User: The target is a Nudix hydrolase domain-containing protein from Rhodobacterales: MFEDTPIRPTVRVVIRKGPLVLVQVKSREGGPRYLTLPGGRQEPGESMADCARRECLEEIGVIPVLGDVLHVADVFRTREGGLRQLSEVLFAATVPDSYVPRLGSHPDKRQVATDWVDPAACGADFLPRYDLALIDPDAPVYLGALRCETP

The starting binder is a nanobody: DVQLVESGGGLVQPGGSLRLSCAASGFLSSFSRAGWFRQAPGKEREFIGGILIKFGWPYYAVSVKGRFTISRDNSKNTLYLQMNSLRPEDTAVYYCAAMKDKGSLSDRDKAYWGQGTLVTVSS

Computed backbone of the complex, before any changes:
Amino acid sequence: MFEDTPIRPTVRVVIRKGPLVLVQVKSREGGPRYLTLPGGRQEPGESMADCARRECLEEIGVIPVLGDVLHVADVFRTREGGLRQLSEVLFAATVPDSYVPRLGSHPDKRQVATDWVDPAACGADFLPRYDLALIDPDAPVYLGALRCETP
Amino acid sequence: DVQLVESGGGLVQPGGSLRLSCAASGFLSSFSRAGWFRQAPGKEREFIGGILIKFGWPYYAVSVKGRFTISRDNSKNTLYLQMNSLRPEDTAVYYCAAMKDKGSLSDRDKAYWGQGTLVTVSS
Repeated sequence: MFEDTPIRPTVRVVIRKGPLVLVQVKSREGGPRYLTLPGGRQEPGESMADCARRECLEEIGVIPVLGDVLHVADVFRTREGGLRQLSEVLFAATVPDSYVPRLGSHPDKRQVATDWVDPAACGADFLPRYDLALIDPDAPVYLGALRCETP
Repeated sequence: DVQLVESGGGLVQPGGSLRLSCAASGFLSSFSRAGWFRQAPGKEREFIGGILIKFGWPYYAVSVKGRFTISRDNSKNTLYLQMNSLRPEDTAVYYCAAMKDKGSLSDRDKAYWGQGTLVTVSS
């Protein structure tokens, strides 16, 4: 008997400053850069809100103030070793005006920076392509199935 | 290599309290996070909660939030689990776990594990 590959519950935050959105800049050494929203995998038993706060504190060094859910997506991420399926929930969030983007105490291994970016200007670097929803004020809550390949 | 050793398990009456300790052989501050799991007979190992070591920031499974408290003392290289208002369904072997890298404590192959300590909640 074999267990099915589990779907990973994941929480991300959308933190804005004017037209800019706070992102993690990721890269493998020598590889192309790509952009992700701060967040990560929910632990079993953990609430989505607690997950978002914990992941942001760890990855970008700040505890955000959460707003409403903005989007939900199915994410199918292809990587070395197969397909990973995520259920992602995106929360609106804010940080203090005094926040200066930085790496947290234990950033993701591929995270090379935290930065404000204009999704209209560098959206093709988003994995998944959340930029398409972030630049569209009429984007639906449910974004459907998004496919991406991480380097 | 890193070793984690749990202690403080035992028999306790319903409504009682117990404090578990998890001693790390190296520096606890070298870990990104640590936490507690439990496994009742015939059940899968259940995540109880964790703590971001640098910040002392605890996070909990909903099932124990408000009754259990996780803390750490870096000077003693020790992780703690304070359990209050214990119920018979809290009877389990309790395990501590710790990770060097960012990730989910539930990714069992990426964490260091203790051998467990038995907690029995019974009249």

Where does it sit?

Model: Structures and outcomes here all come from a model, with nothing measured. Numbering runs sequentially along each chain, without an antibody scheme. The binder's CDR2 lies against a target helix bearing R54, L57 and E58. CDR3 reaches that helix and the target's R41, E43 and P44, while CDR1 meets target H106 in another loop.

User: Does L52N favour binding or disfavour it?

Model: It is predicted to disfavour it strongly. In CDR2, L52 rests against target R54 and E58, and with asparagine the model cannot place the binder reliably. Leucine probably covers the hydrocarbon stems of those charged residues better than a polar amide can.

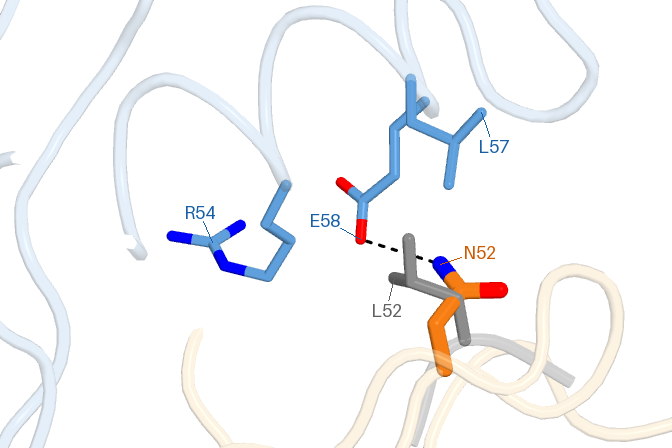
L52N beside target R54, L57 and E58, with the old side chain gray, the new one orange and target residues blue. These views use one predicted model apiece and draw its polar contacts as dashes; the text counts only contacts that most of the models share.

User: Would S106V strengthen the binder's grip?

Model: No, the predicted grip is far weaker. S106 in CDR3 hydrogen-bonds to target E43 and touches P44. The valine design has no dependable pose, plausibly because a branched hydrocarbon replaces the bonding hydroxyl.

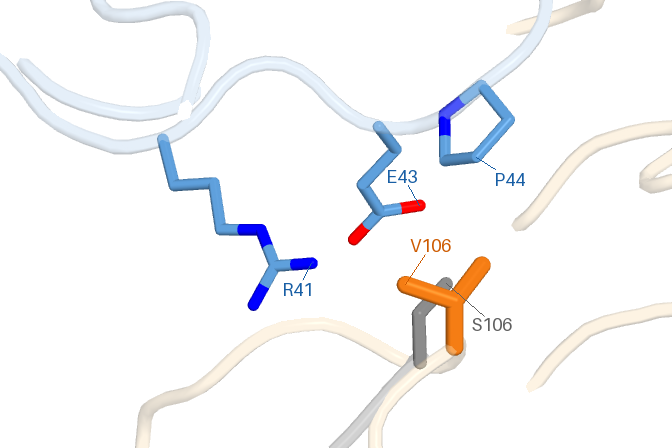
S106V with target R41, E43 and P44.

User: What consequence does S104D+L105I have for binding?

Model: Modelled binding becomes much weaker. Both CDR3 residues hydrogen-bond to target E43, L105 through its backbone, and the variant's placement is uncertain. Aspartate may repel the glutamate, but the two replacements cannot be judged separately here.

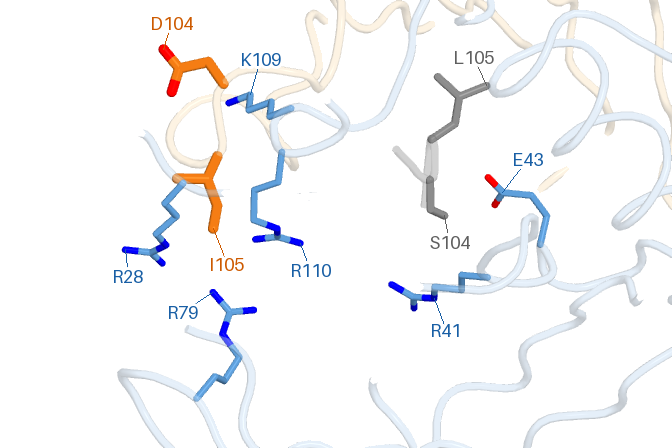
S104D+L105I laid onto the earlier pose, with target residues including R41 and E43.

User: Is L105V enhancing, neutral or detrimental for affinity?

Model: Detrimental, by prediction, so the starting design remains the current lead. Binder L105 bonds to target E43 through its backbone, which valine retains, yet no convincing pose emerges. Branching next to the backbone, also a feature of isoleucine, might distort the loop.

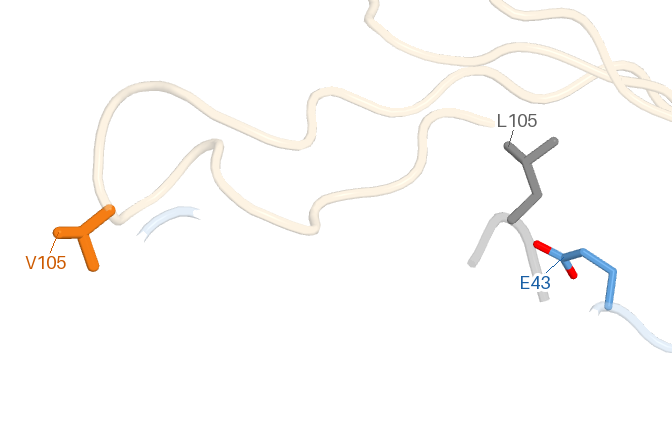
L105V laid onto the earlier pose, beside target E43.

User: Does W57Y favour binding or disfavour it?

Model: It favours predicted binding, and this design becomes the current lead. The CDR2 tryptophan lies against target L57 and I63; tyrosine keeps both and adds target R54. The smaller ring seems to fit the helix better while still covering the hydrophobic patch.

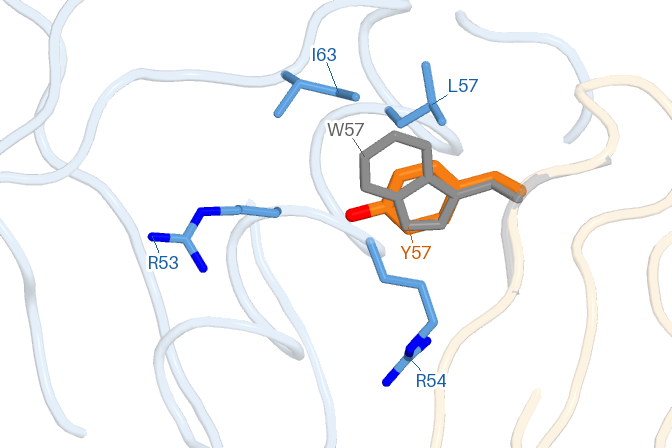
W57Y with target R53, R54, L57 and I63.

User: Would adding S106G tighten the grip?

Model: No, it is expected to loosen it. Glycine gives up serine's hydrogen bond to target E43 and its contact with P44, only grazing E43. Binder F47 now touches P44 and binder Y59 touches E43, apparently without making up for the missing hydroxyl.

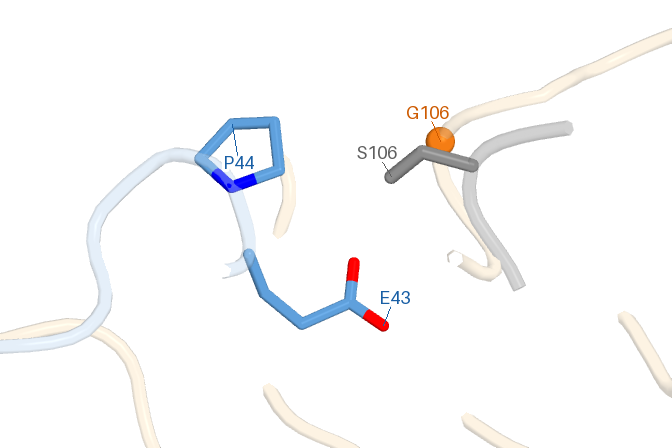
S106G with target E43 and P44.

User: What does L52W+K54Q do to binding?

Model: Computed binding becomes far weaker. In the current lead, L52 meets target R54 and E58, and binder K54 meets target S105; the variant cannot be positioned with confidence. Tryptophan may be too bulky against the helix, although glutamine could share the blame.

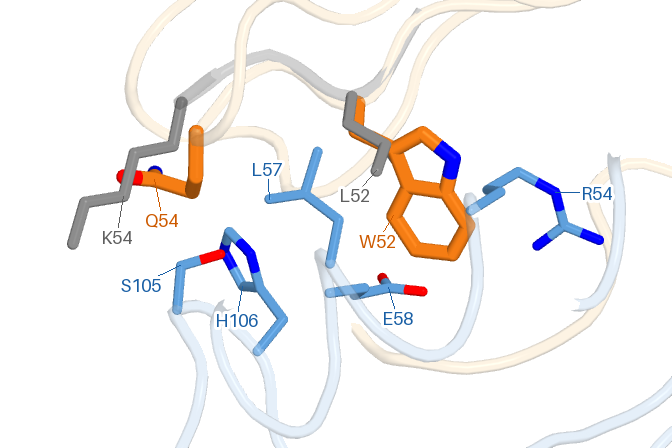
L52W+K54Q laid onto the earlier pose, near target R54, E58 and S105.

User: How would you classify the effect of F55I on affinity?

Model: Enhancing, in the model, so it joins W57Y in the current lead. F55 in CDR2 touches target L57 and S105, whereas isoleucine keeps only L57. Binder K54 shifts from target S105 to H106, and binder L52 loses target R54. A compact hydrophobic group may fit more easily, but the contacts do not clearly explain the gain.

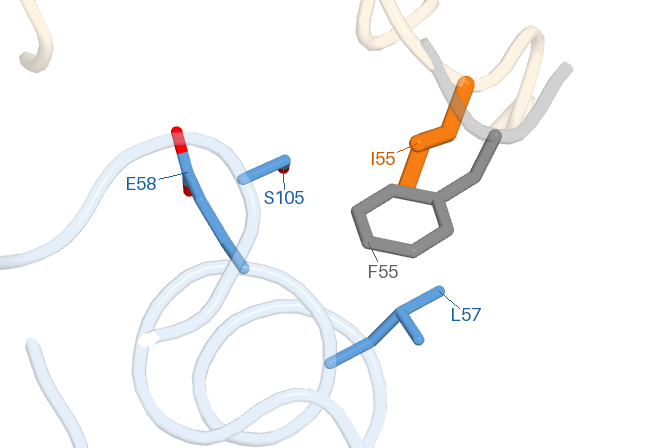
F55I with target L57, E58 and S105.

User: Is G103I favourable or unfavourable?

Model: Very unfavourable for predicted binding. G103 in CDR3 only brushes target E43, and isoleucine leaves the binder without a trustworthy placement. The loop may need glycine's flexibility or small size.

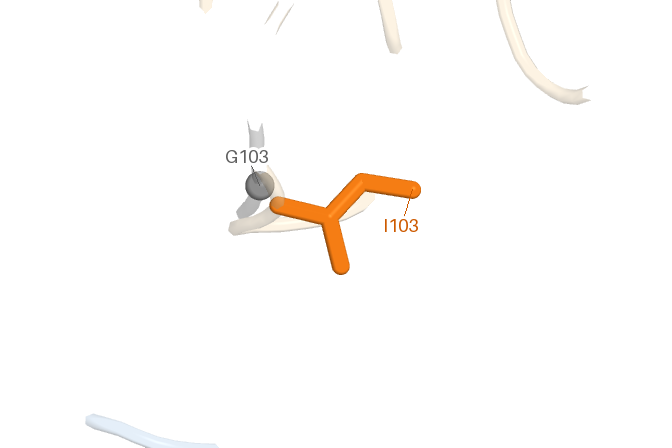
G103I, with no target residue close enough to be drawn.

User: Would Y59I+S106D strengthen the binder's hold?

Model: No, the modelled hold weakens greatly. Y59 in CDR2 leans on target R54, and binder S106 engages target E43 and P44; the variant's contacts are uncertain. Losing the ring, putting an acid beside E43, or both could be responsible.

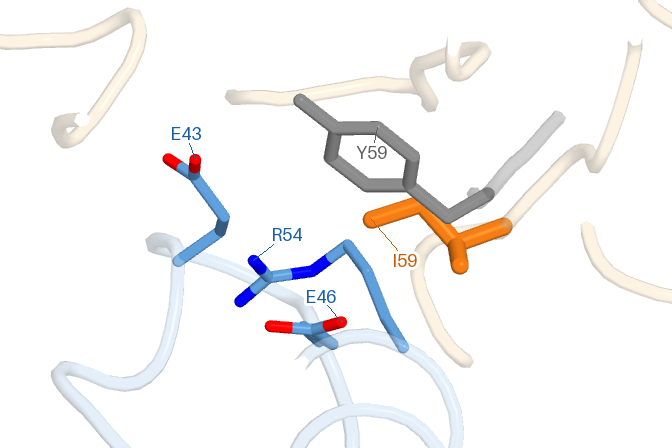
Y59I with target E43, E46 and R54.

User: What consequence does S32A have?

Model: Predicted binding becomes much weaker. Alanine touches target H106 just as the CDR1 serine does. Binder R33 even gains salt bridges to target E43 and E55, and binder L52 regains target R54. The hydroxyl may matter, but these contacts do not account for the drop.

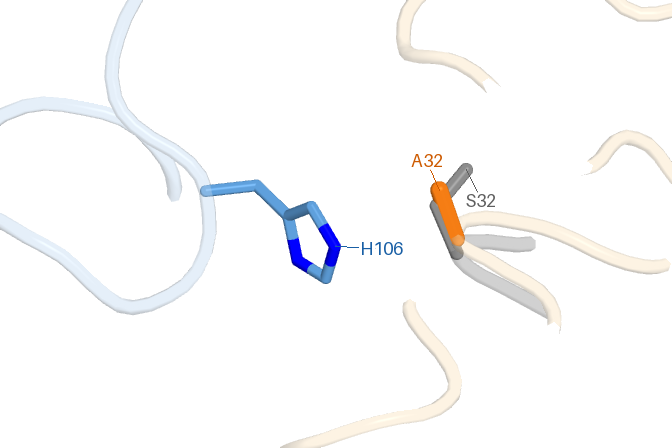
S32A beside target H106.

User: Classify L52E: enhancing, neutral or detrimental?

Model: Severely detrimental to computed affinity. Binder L52 sits against target E58, and glutamate yields no reliable pose. Charge repulsion is plausible, and alongside the asparagine and tryptophan designs, this suggests a need for a medium-sized nonpolar side chain.

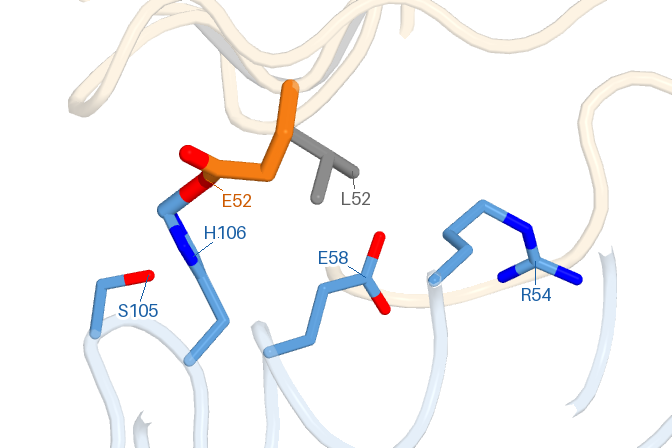
L52E with target R54, E58, S105 and H106.

User: Does K54R favour binding or disfavour it?

Model: Neither, it seems from the prediction, so the current lead keeps lysine. Arginine preserves the contact with target H106 and adds a hydrogen bond to the backbone of target S105. Binder S32 switches from touching H106 to hydrogen-bonding with it. Extra hydrogen bonds need not help, perhaps because they replace bonds to water.

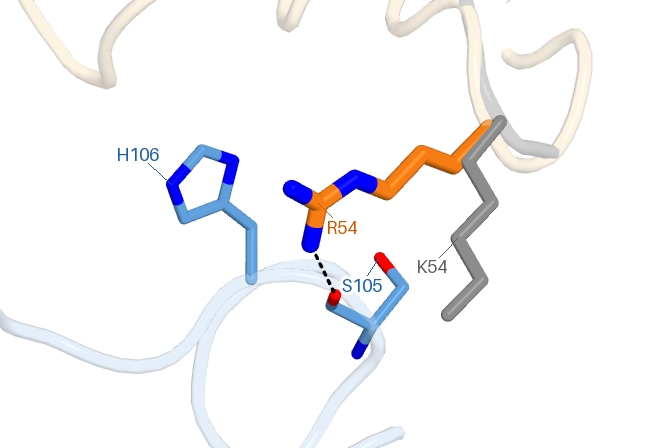
K54R with target S105 and H106.

User: Would R33K improve the grip?

Model: No, it weakens the predicted grip. Both CDR1 side chains form a salt bridge with target E58 while sitting near the positive target R54, and binder K102 gains a contact with target D108. That leaves the loss unexplained, though arginine's broader charged group may pair better with E58.

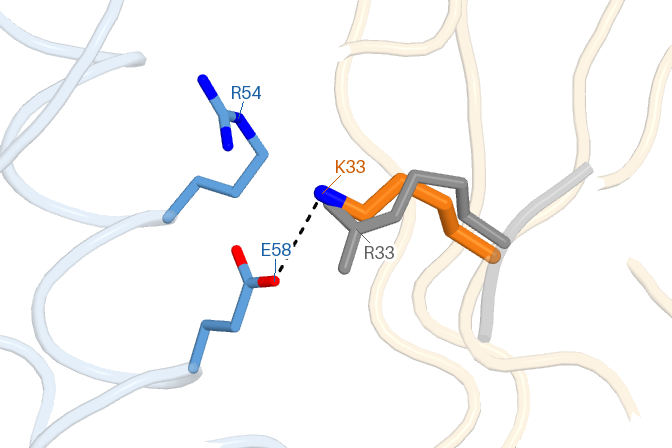
R33K with target R54 and E58.

User: What happens to binding with Y59K?

Model: It is expected to become far weaker. The tyrosine lies against target R54, and with lysine the model finds no credible arrangement. An aromatic ring suits arginine's flat face, so its loss could underlie both this result and that of the design containing Y59I. Lysine may add repulsion too.

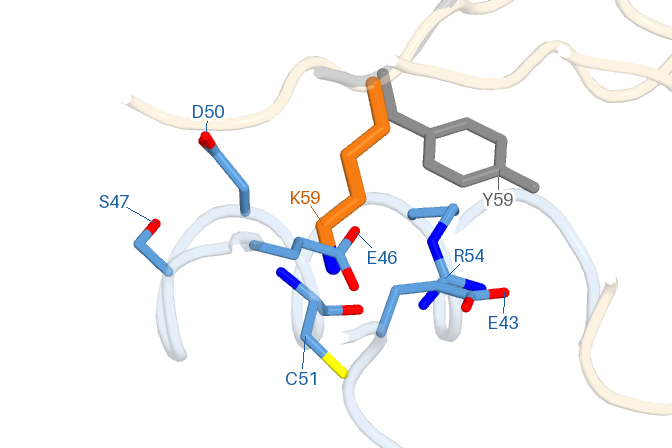
Y59K laid onto the earlier pose, near target E43, E46, D50 and R54.

User: Is I55L+Y57E enhancing, neutral or detrimental?

Model: Strongly detrimental to modelled affinity. Leucine keeps target L57 and adds S105, while glutamate keeps target L57 but loses tyrosine's contacts with R54 and I63. Putting a charge on a hydrophobic patch is a likely cost, although neither replacement appears alone.

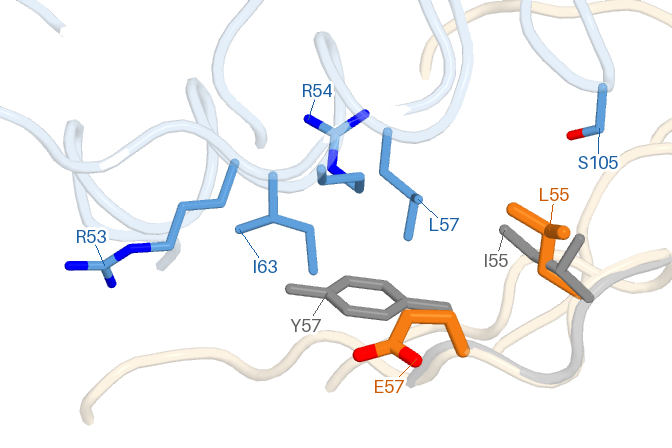
I55L+Y57E with target R54, L57, I63 and S105.

User: Does M99R+S104K favour binding or disfavour it?

Model: It favours predicted binding, and both CDR3 replacements enter the current lead. Position 99 has no consistent target contact before or after. Binder S104 touches target R41 and hydrogen-bonds to E43; lysine lies against both without that bond, despite sharing R41's charge. Binder S106 gains a backbone hydrogen bond to E43, and binder K54 loses target H106. Added positive charge may suit this largely acidic site, but neither replacement can take the credit alone.

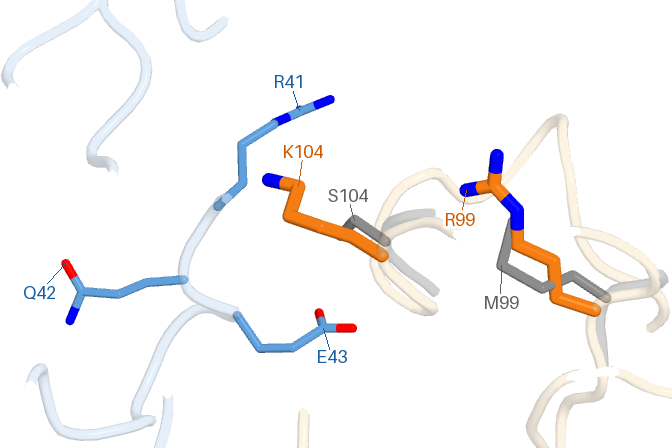
M99R+S104K with target R41, Q42 and E43.

User: Which design ranks highest overall?

Model: The one carrying F55I+W57Y+M99R+S104K, which has a confidently modelled interface and is predicted to bind far better than the start: DVQLVESGGGLVQPGGSLRLSCAASGFLSSFSRAGWFRQAPGKEREFIGGILIKIGYPYYAVSVKGRFTISRDNSKNTLYLQMNSLRPEDTAVYYCAARKDKGKLSDRDKAYWGQGTLVTVSS

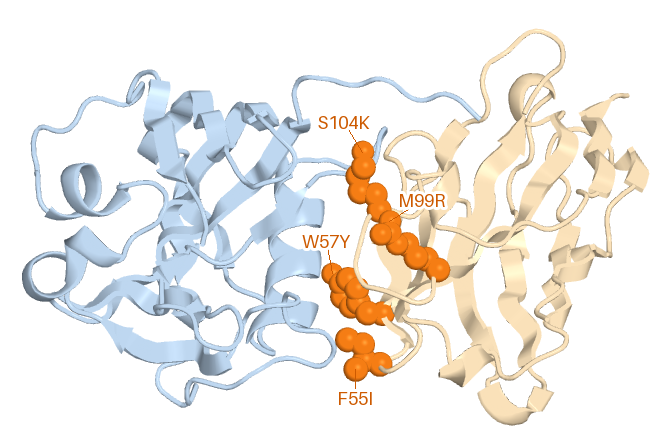
The whole final complex, target pale blue and binder pale orange, with side chains that differ from the start as orange spheres.

User: What does this target want from a binder?

Model: Along the target helix, the predictions favour moderately sized hydrophobic side chains at binder L52 and I55, and tyrosines at 57 and 59. Around target E43, they favour glycine at binder 103, leucine at 105 and serine's hydroxyl at 106, with R99 and K104 as a pair. In CDR1 they prefer serine at 32 and arginine at 33, while CDR2 position 54 accepts lysine or arginine.

Other modelled anchors are never varied: binder K102 pairs with target E55 and E59, binder K65 with target D50, and binder D107 with target R41, while binder V62 makes a backbone hydrogen bond to target G45.

The predictions argue against polar residues at binder 52, bulk at 103, branching near the backbone at 105, and losing the ring at 59 or the hydroxyls at 32 and 106. Tryptophan at 52 and acids at 57, 104 or 106 also look unfavourable, though that evidence comes only from paired replacements.